A binder for this site on the Streptococcus bacteriocin immunity protein faced a largely helical surface crowded with charges of both signs. Lysine, arginine and glutamate offer charged tips for pairing and hydrocarbon stems for packing, but covering them means displacing the water that solvates them.

Target sequence: MEKKRQRLYDVIRQAYDYPENRENVALSQLLLAASNRLIKHSNPLLVAYQLNQDVDNYLLDNDILLPKSLCRFKQSLEKYILEEASSV

Starting antibody Fv: VH: EVQLVQSGAEVKKPGESLKISCKGSGYNFRFYFIGWVRQMPGKGLEWMGDISPGYSNITYSEKFKVQVTISADKSISTAYLQWSSLKASDTAMYYCARDADEGDDGPETVLAYWGQGTLVTVSS VL: DIVMTQTPLSLSVTPGQPASISCRSSQSLDDSDGMIYLHWYLQKPGQSPQLLIYKISNRASGVPDRFSGSGSGTDFTLKISRVEAEDVGVYYCSQSDGDFTTFGQGTKVEIK

All structures and outcomes described here were predicted by a structural model and, though plausible, were not verified by experiment. Numbering is sequential along each chain rather than following an antibody scheme. Each design was made from, and compared with, the best one so far, called the parent.

At the start, heavy-chain CDR-H1 and CDR-H2 lay along the target from L66 to L82, and acidic CDR-H3 residues paired with target K79. The light chain reached target Y18, P19, K68 and R72.

## Design 1: heavy-chain F31K

Heavy-chain F31K, in CDR-H1, was predicted to bind far worse. The phenylalanine had packed against target E78, K79 and L82, with a backbone hydrogen bond to target Q75. The lysine variant could not be placed reliably, but it probably lacked the broad nonpolar face needed to cover the leucine and the neighbouring stems.

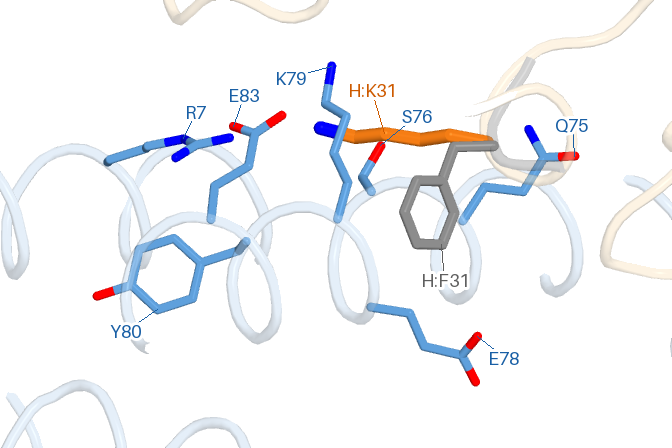
Heavy-chain F31K is overlaid on the parent's pose near target Q75, E78 and K79, with the old side chain gray, the new one orange and target residues blue. The close-ups each come from a single predicted structure, whose polar contacts are dashed; the text counts only contacts that most of the models share.

## Design 2: heavy-chain F31D

Heavy-chain F31D gave a large predicted loss, with no dependable binding geometry. Aspartate might in principle pair with target K79, but it is too short and polar to replace a ring spanning target E78, K79 and L82. The failure of both charges suggested that lost packing was the problem.

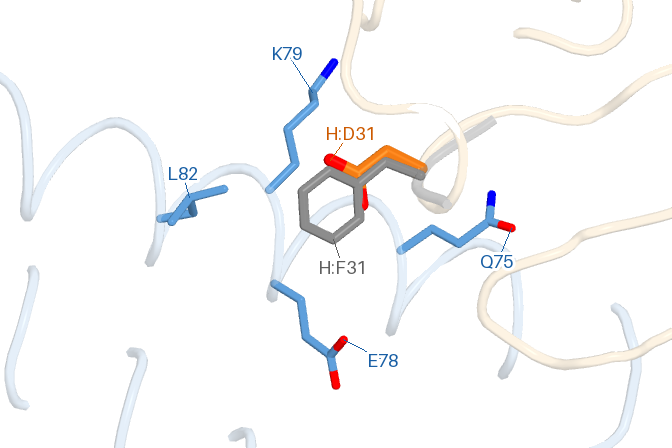
Heavy-chain F31D is overlaid on the parent's pose beside target Q75, E78, K79 and L82.

## Design 3: light-chain G98F

Light-chain G98F, in CDR-L3, left computed binding about the same. Glycine had made a backbone hydrogen bond to target R72, whereas phenylalanine lay against target D17, Y18 and P19. The new packing may simply have offset the lost bond, and the parent was kept.

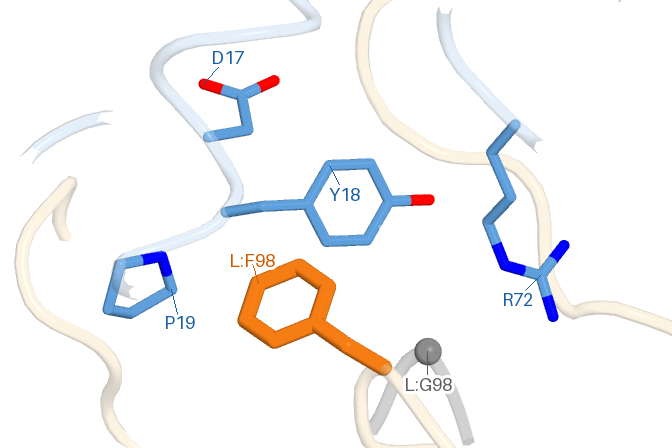
Light-chain G98F is shown with target D17, Y18, P19 and R72.

## Design 4: heavy-chain F31D + D50Y + N57E + T59W

With heavy-chain F31D + D50Y + N57E + T59W, the modelled interaction became much weaker. In the parent's CDR-H2, D50 had formed a salt bridge with target K68, T59 had hydrogen-bonded to that lysine, and N57 had rested against it while bonding to the target L66 backbone. No reliable pose emerged. Because F31D was already damaging alone, the cost of the other substitutions could not be judged.

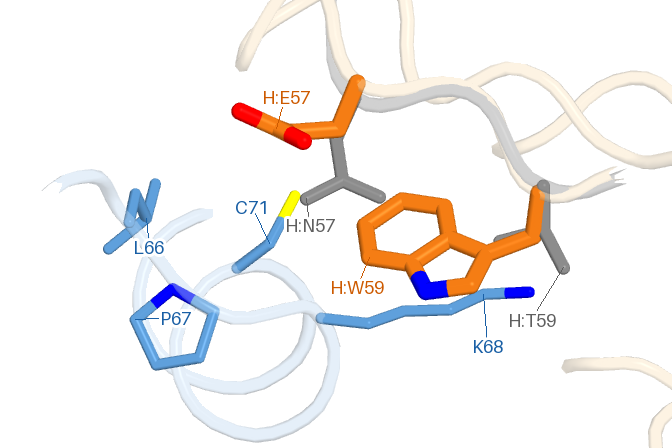
Heavy-chain N57E + T59W are overlaid on the parent's pose near target L66, P67, K68 and C71.

## Design 5: heavy-chain F33W

Computed binding went down sharply with heavy-chain F33W. This CDR-H1 phenylalanine had nestled among target K68, C71, R72 and Q75. Tryptophan preserved aromatic character, so its larger ring system was plausibly a poor fit, although the pose was too uncertain to demonstrate a clash.

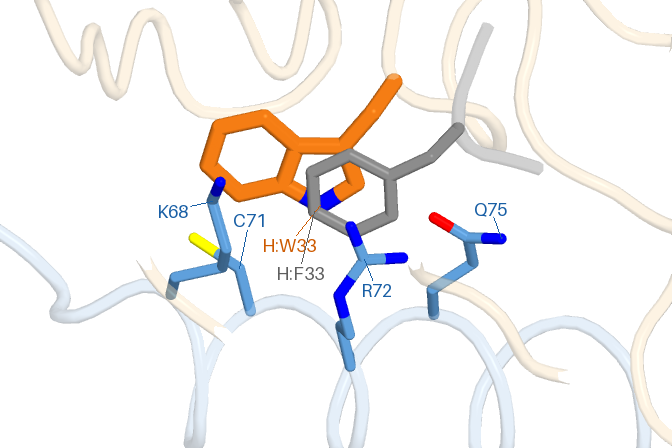
Heavy-chain F33W is shown among target K68, C71, R72 and Q75.

## Design 6: light-chain M35V

Light-chain M35V, in CDR-L1, made no appreciable difference to predicted binding. Methionine had packed against target Y18, while the shorter valine only grazed target D17. The methionine contact apparently contributed little, and the parent was retained.

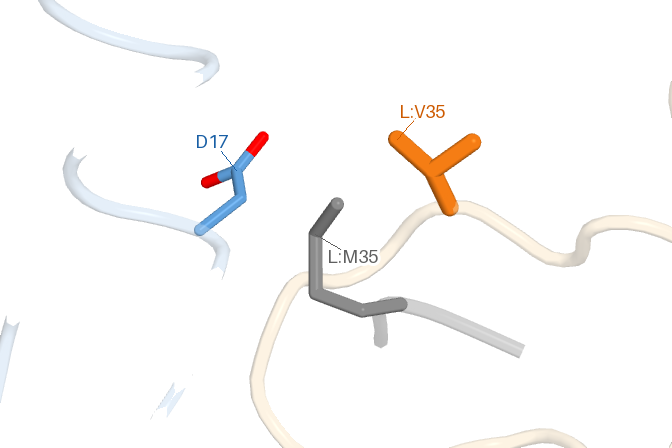
Light-chain M35V is shown beside target D17, with the parent overlaid on the new pose.

## Design 7: heavy-chain D50K

Heavy-chain D50K was predicted to bind much worse. The substitution removed the CDR-H2 carboxylate that had paired with target K68 and put a positive charge in its place. Repulsion from that lysine and nearby target R72 was a likely cause, though the variant's contacts could not be established.

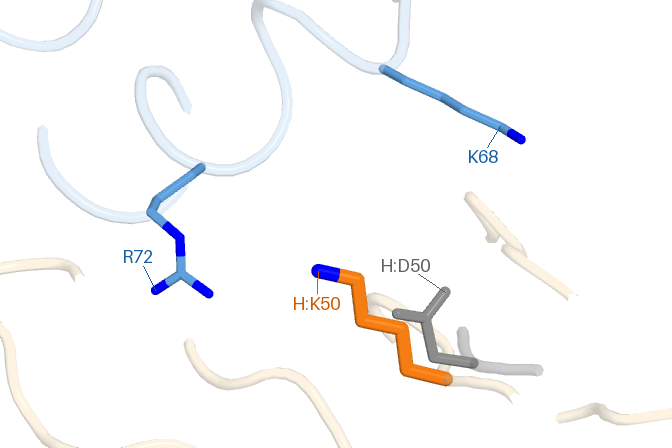
Heavy-chain D50K is shown with target K68 and R72.

## Design 8: heavy-chain N57L

Heavy-chain N57L produced a predicted gain and was carried forward. Leucine gave up the asparagine's hydrogen bond to the target L66 backbone but still packed against target K68 and C71. Elsewhere, light-chain M35 gained contact with target P19. A nonpolar side chain of similar size probably suited the cysteine and the lysine stem, and cost less to remove from water than an amide.

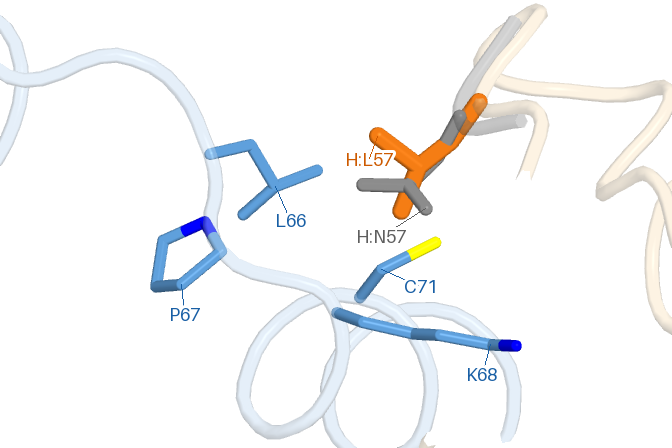
Heavy-chain N57L is shown with target L66, P67, K68 and C71.

## Design 9: heavy-chain F31H

Heavy-chain F31H greatly weakened the modelled interaction, and no trustworthy pose remained. Histidine is aromatic, but smaller and more polar than the phenylalanine that had covered target E78, K79 and L82. A flat ring alone therefore seemed insufficient for this patch.

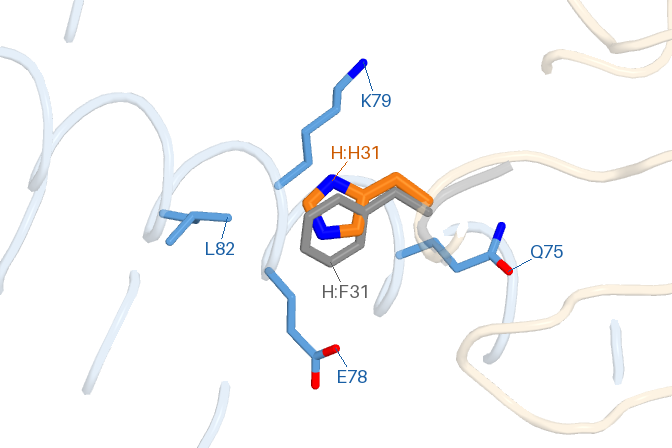
Heavy-chain F31H is overlaid on the parent's pose near target Q75, E78, K79 and L82.

## Design 10: heavy-chain F33R

A large predicted loss followed heavy-chain F33R. The ring that had fitted against target C71 and Q75 gave way to a long, cationic side chain near target K68 and R72, and the complex could not be modelled with confidence. Together with the tryptophan result, this suggested a need for phenylalanine's size and nonpolar character.

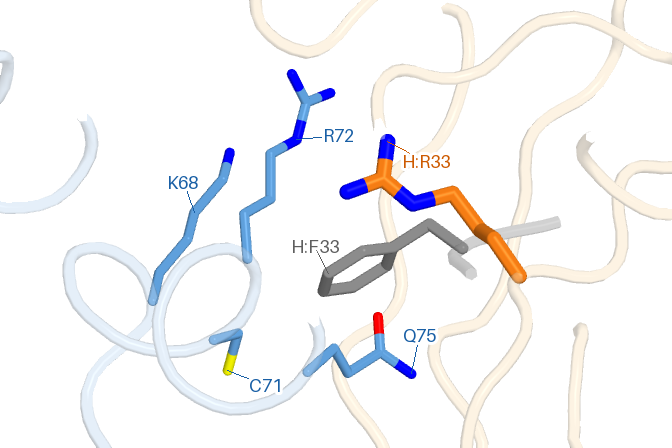
Heavy-chain F33R is shown among target K68, C71, R72 and Q75.

## Design 11: light-chain D99Y

Light-chain D99Y, in CDR-L3, was predicted to bind far better and became the parent. Aspartate had offered only a backbone hydrogen bond to target K68. Tyrosine kept that bond, packed against target Y18 and K68, and hydrogen-bonded to target E20. Its ring and hydroxyl probably suited this mixed patch better than a carboxylate near a glutamate. Elsewhere, heavy-chain F31 gained packing against target Q75, and heavy-chain E108 settled against target Q14, though close to the like charge of target D17.

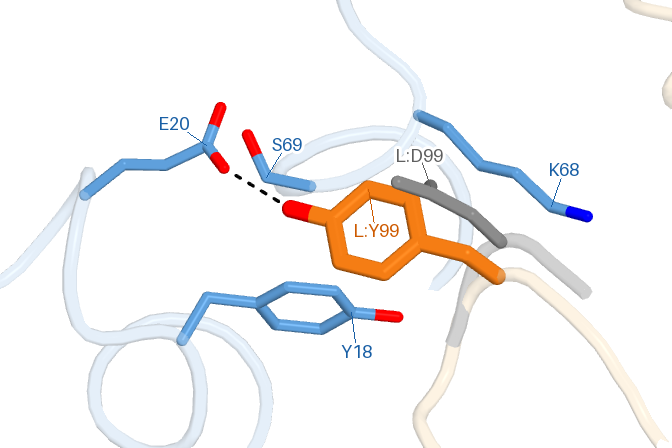
Light-chain D99Y is shown with target Y18, E20, K68 and S69.

## Design 12: heavy-chain Y55E + T59N + D101N + light-chain G98S

Computed binding fell steeply with heavy-chain Y55E + T59N + D101N + light-chain G98S. Heavy-chain Y55, in CDR-H2, had lain across target L66, C71, K74 and Q75 and hydrogen-bonded to target E78. Heavy-chain T59 and D101 had engaged target K68 and K79, respectively, and light-chain G98 had made backbone hydrogen bonds to target Y18 and R72. Replacing the tyrosine with an acid near target E78 was a plausible liability, but no substitution was isolated and the new pose was unreliable.

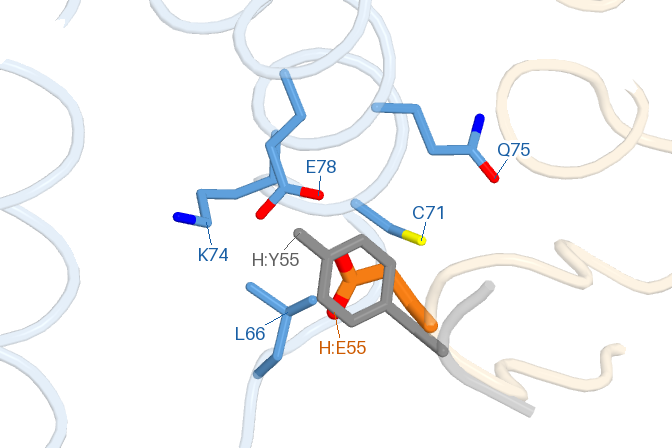
Heavy-chain Y55E is overlaid on the parent's pose beside target L66, C71, K74, Q75 and E78.

## Design 13: heavy-chain D104H

Heavy-chain D104H, in CDR-H3, left the modelled interaction essentially as strong as before. Aspartate had scarcely reached target D10, whereas histidine made a backbone hydrogen bond to it. Meanwhile, target R72 lost a salt bridge with heavy-chain D50 and a backbone hydrogen bond with light-chain G98. These changes may have cancelled, and the substitution was not kept.

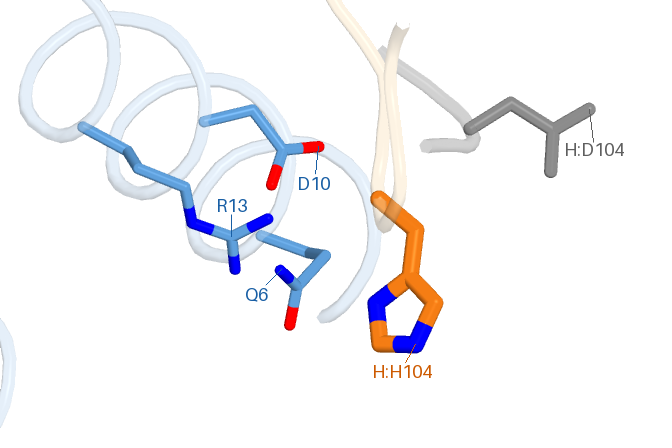
Heavy-chain D104H is shown with target Q6, D10 and R13.

## Design 14: heavy-chain F31T + light-chain Y37D + G98V + Y99H

Heavy-chain F31T + light-chain Y37D + G98V + Y99H caused a large predicted loss. The design removed the heavy-chain ring covering target Q75, E78, K79 and L82, as well as the light-chain tyrosine linking target Y18, E20 and K68. It also replaced the backbone-bonded light-chain G98 and put an acid where light-chain Y37 had brushed target D17. No credible pose was found, and the loss could not be apportioned, although removing either well-packed ring could have contributed.

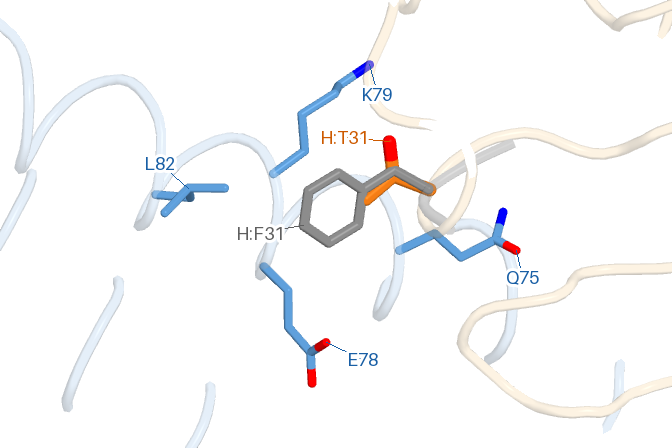
Heavy-chain F31T is overlaid on the parent's pose near target Q75, E78, K79 and L82.

## Design 15: heavy-chain Y32M

Heavy-chain Y32M, in CDR-H1, was predicted to bind worse. Tyrosine had both packed against and hydrogen-bonded to target K79, while methionine made only glancing contact with target Q75. Heavy-chain T109 also lost its packing against target R72. The flexible thioether apparently could replace neither the ring nor the hydroxyl.

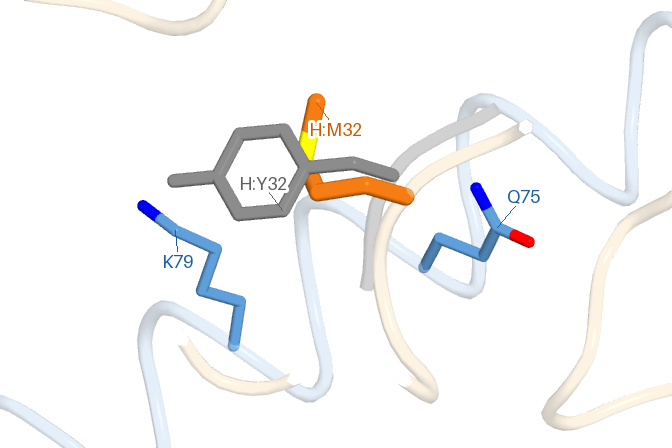
Heavy-chain Y32M is shown with target Q75 and K79.

## Design 16: heavy-chain D99E + D104E + P107I + light-chain M35L

Computed binding went up with heavy-chain D99E + D104E + P107I + light-chain M35L, and all were carried forward. In CDR-H3, E99 preserved the salt bridge to target R72, E104 turned a marginal contact with target D10 into a backbone hydrogen bond, and I107, like the proline, made no persistent contact. Light-chain L35 packed against target D17 and Y18, as methionine had in the parent.

Nearby, heavy-chain E102 and E108 gained hydrogen bonds to target S76 and Q14, respectively, and heavy-chain G103 gained a backbone hydrogen bond to target R13. Heavy-chain D50 lost its salt bridge with target R72. CDR-H3 may have settled more favorably as a whole, but no single substitution could be credited.

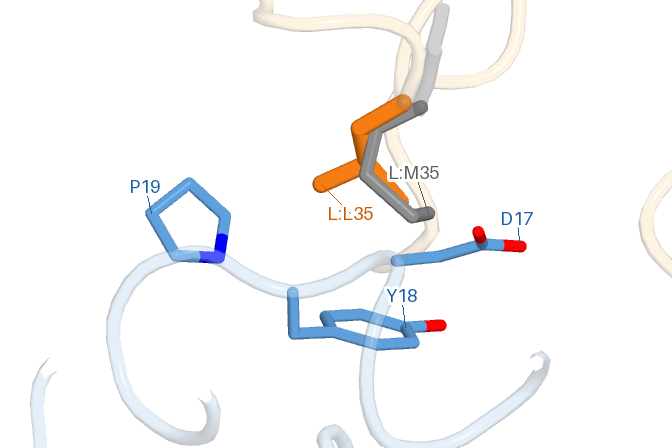
Light-chain M35L is shown with target D17, Y18 and P19.

## Design 17: heavy-chain F31Q

Heavy-chain F31Q made the modelled interaction far weaker and left the pose uncertain. The neutral amide presumably could not reproduce the ring's packing across target Q75, E78, K79 and L82. This agreed with the other polar or charged replacements tried here.

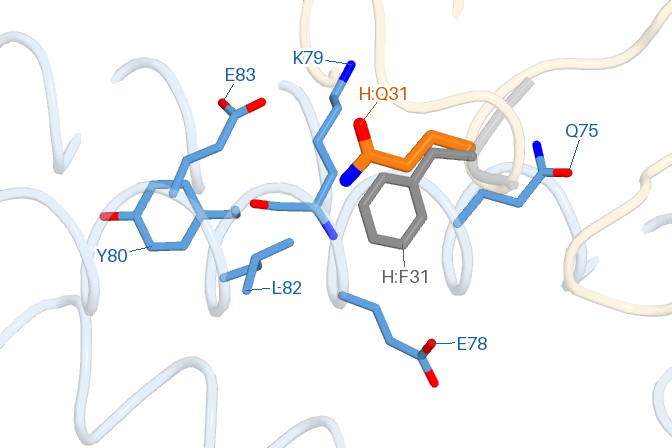
Heavy-chain F31Q is overlaid on the parent's pose beside target Q75, E78, K79 and L82.

## Design 18: heavy-chain L57F

Heavy-chain L57F brought a large predicted loss. Phenylalanine retained leucine's contacts with target K68 and C71 and also reached target P67. However, heavy-chain F31, T59 and E102 lost packing against target Q75, K68 and Q14, respectively. Heavy-chain E104 gained a backbone hydrogen bond to target R13, and heavy-chain I107 met target Q14 and Y18. The bulkier ring may have shifted the interface, but these mixed changes did not explain the size of the loss.

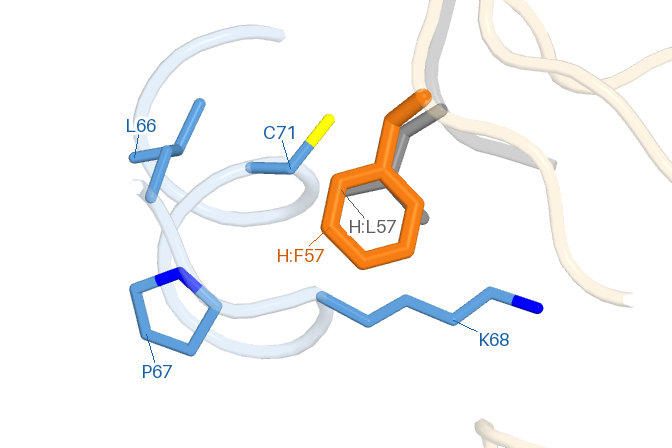
Heavy-chain L57F is shown with target L66, P67, K68 and C71.

## The resulting binder

Design 16 was the best overall and was predicted to bind far better than the start, with a confidently modelled interface. It carried heavy-chain N57L + D99E + D104E + P107I and light-chain M35L + D99Y.

Final sequence: VH: EVQLVQSGAEVKKPGESLKISCKGSGYNFRFYFIGWVRQMPGKGLEWMGDISPGYSLITYSEKFKVQVTISADKSISTAYLQWSSLKASDTAMYYCAREADEGEDGIETVLAYWGQGTLVTVSS VL: DIVMTQTPLSLSVTPGQPASISCRSSQSLDDSDGLIYLHWYLQKPGQSPQLLIYKISNRASGVPDRFSGSGSGTDFTLKISRVEAEDVGVYYCSQSDGYFTTFGQGTKVEIK

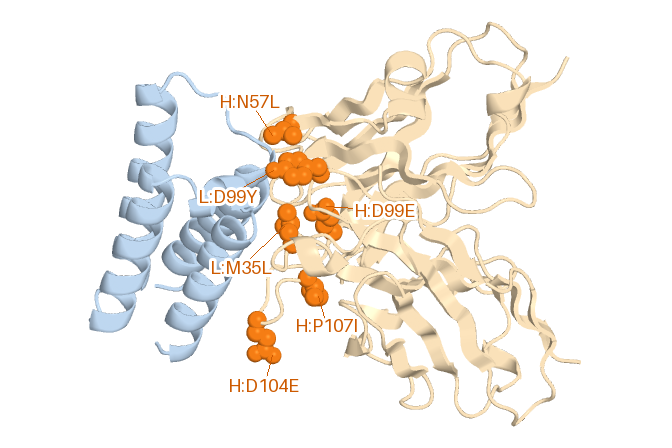
The whole final complex is shown with the target pale blue, the binder pale orange and the side chains that differ from the start as orange spheres.

The predictions favored an aromatic core on the target helix: heavy-chain F31 over target E78, K79 and L82, heavy-chain F33 among target K68, C71, R72 and Q75, and heavy-chain Y32 against target K79. Heavy-chain Y55 also packed broadly, though it was never changed alone. Beside target K68, they favored a medium-sized aliphatic residue at heavy-chain 57 and a tyrosine at light-chain 99 that could both pack and hydrogen-bond.

Around this core, the favored design matched the target's basic residues with acids: heavy-chain D50 for target K68, heavy-chain E99 for target R72, and heavy-chain D101 and E102 for target K79. Light-chain 35 and 98 and heavy-chain 104 tolerated the single substitutions tried. The predictions argued against polar or charged residues at heavy-chain 31, methionine at 32, tryptophan or arginine at 33, a positive charge at 50 and a bulky ring at 57.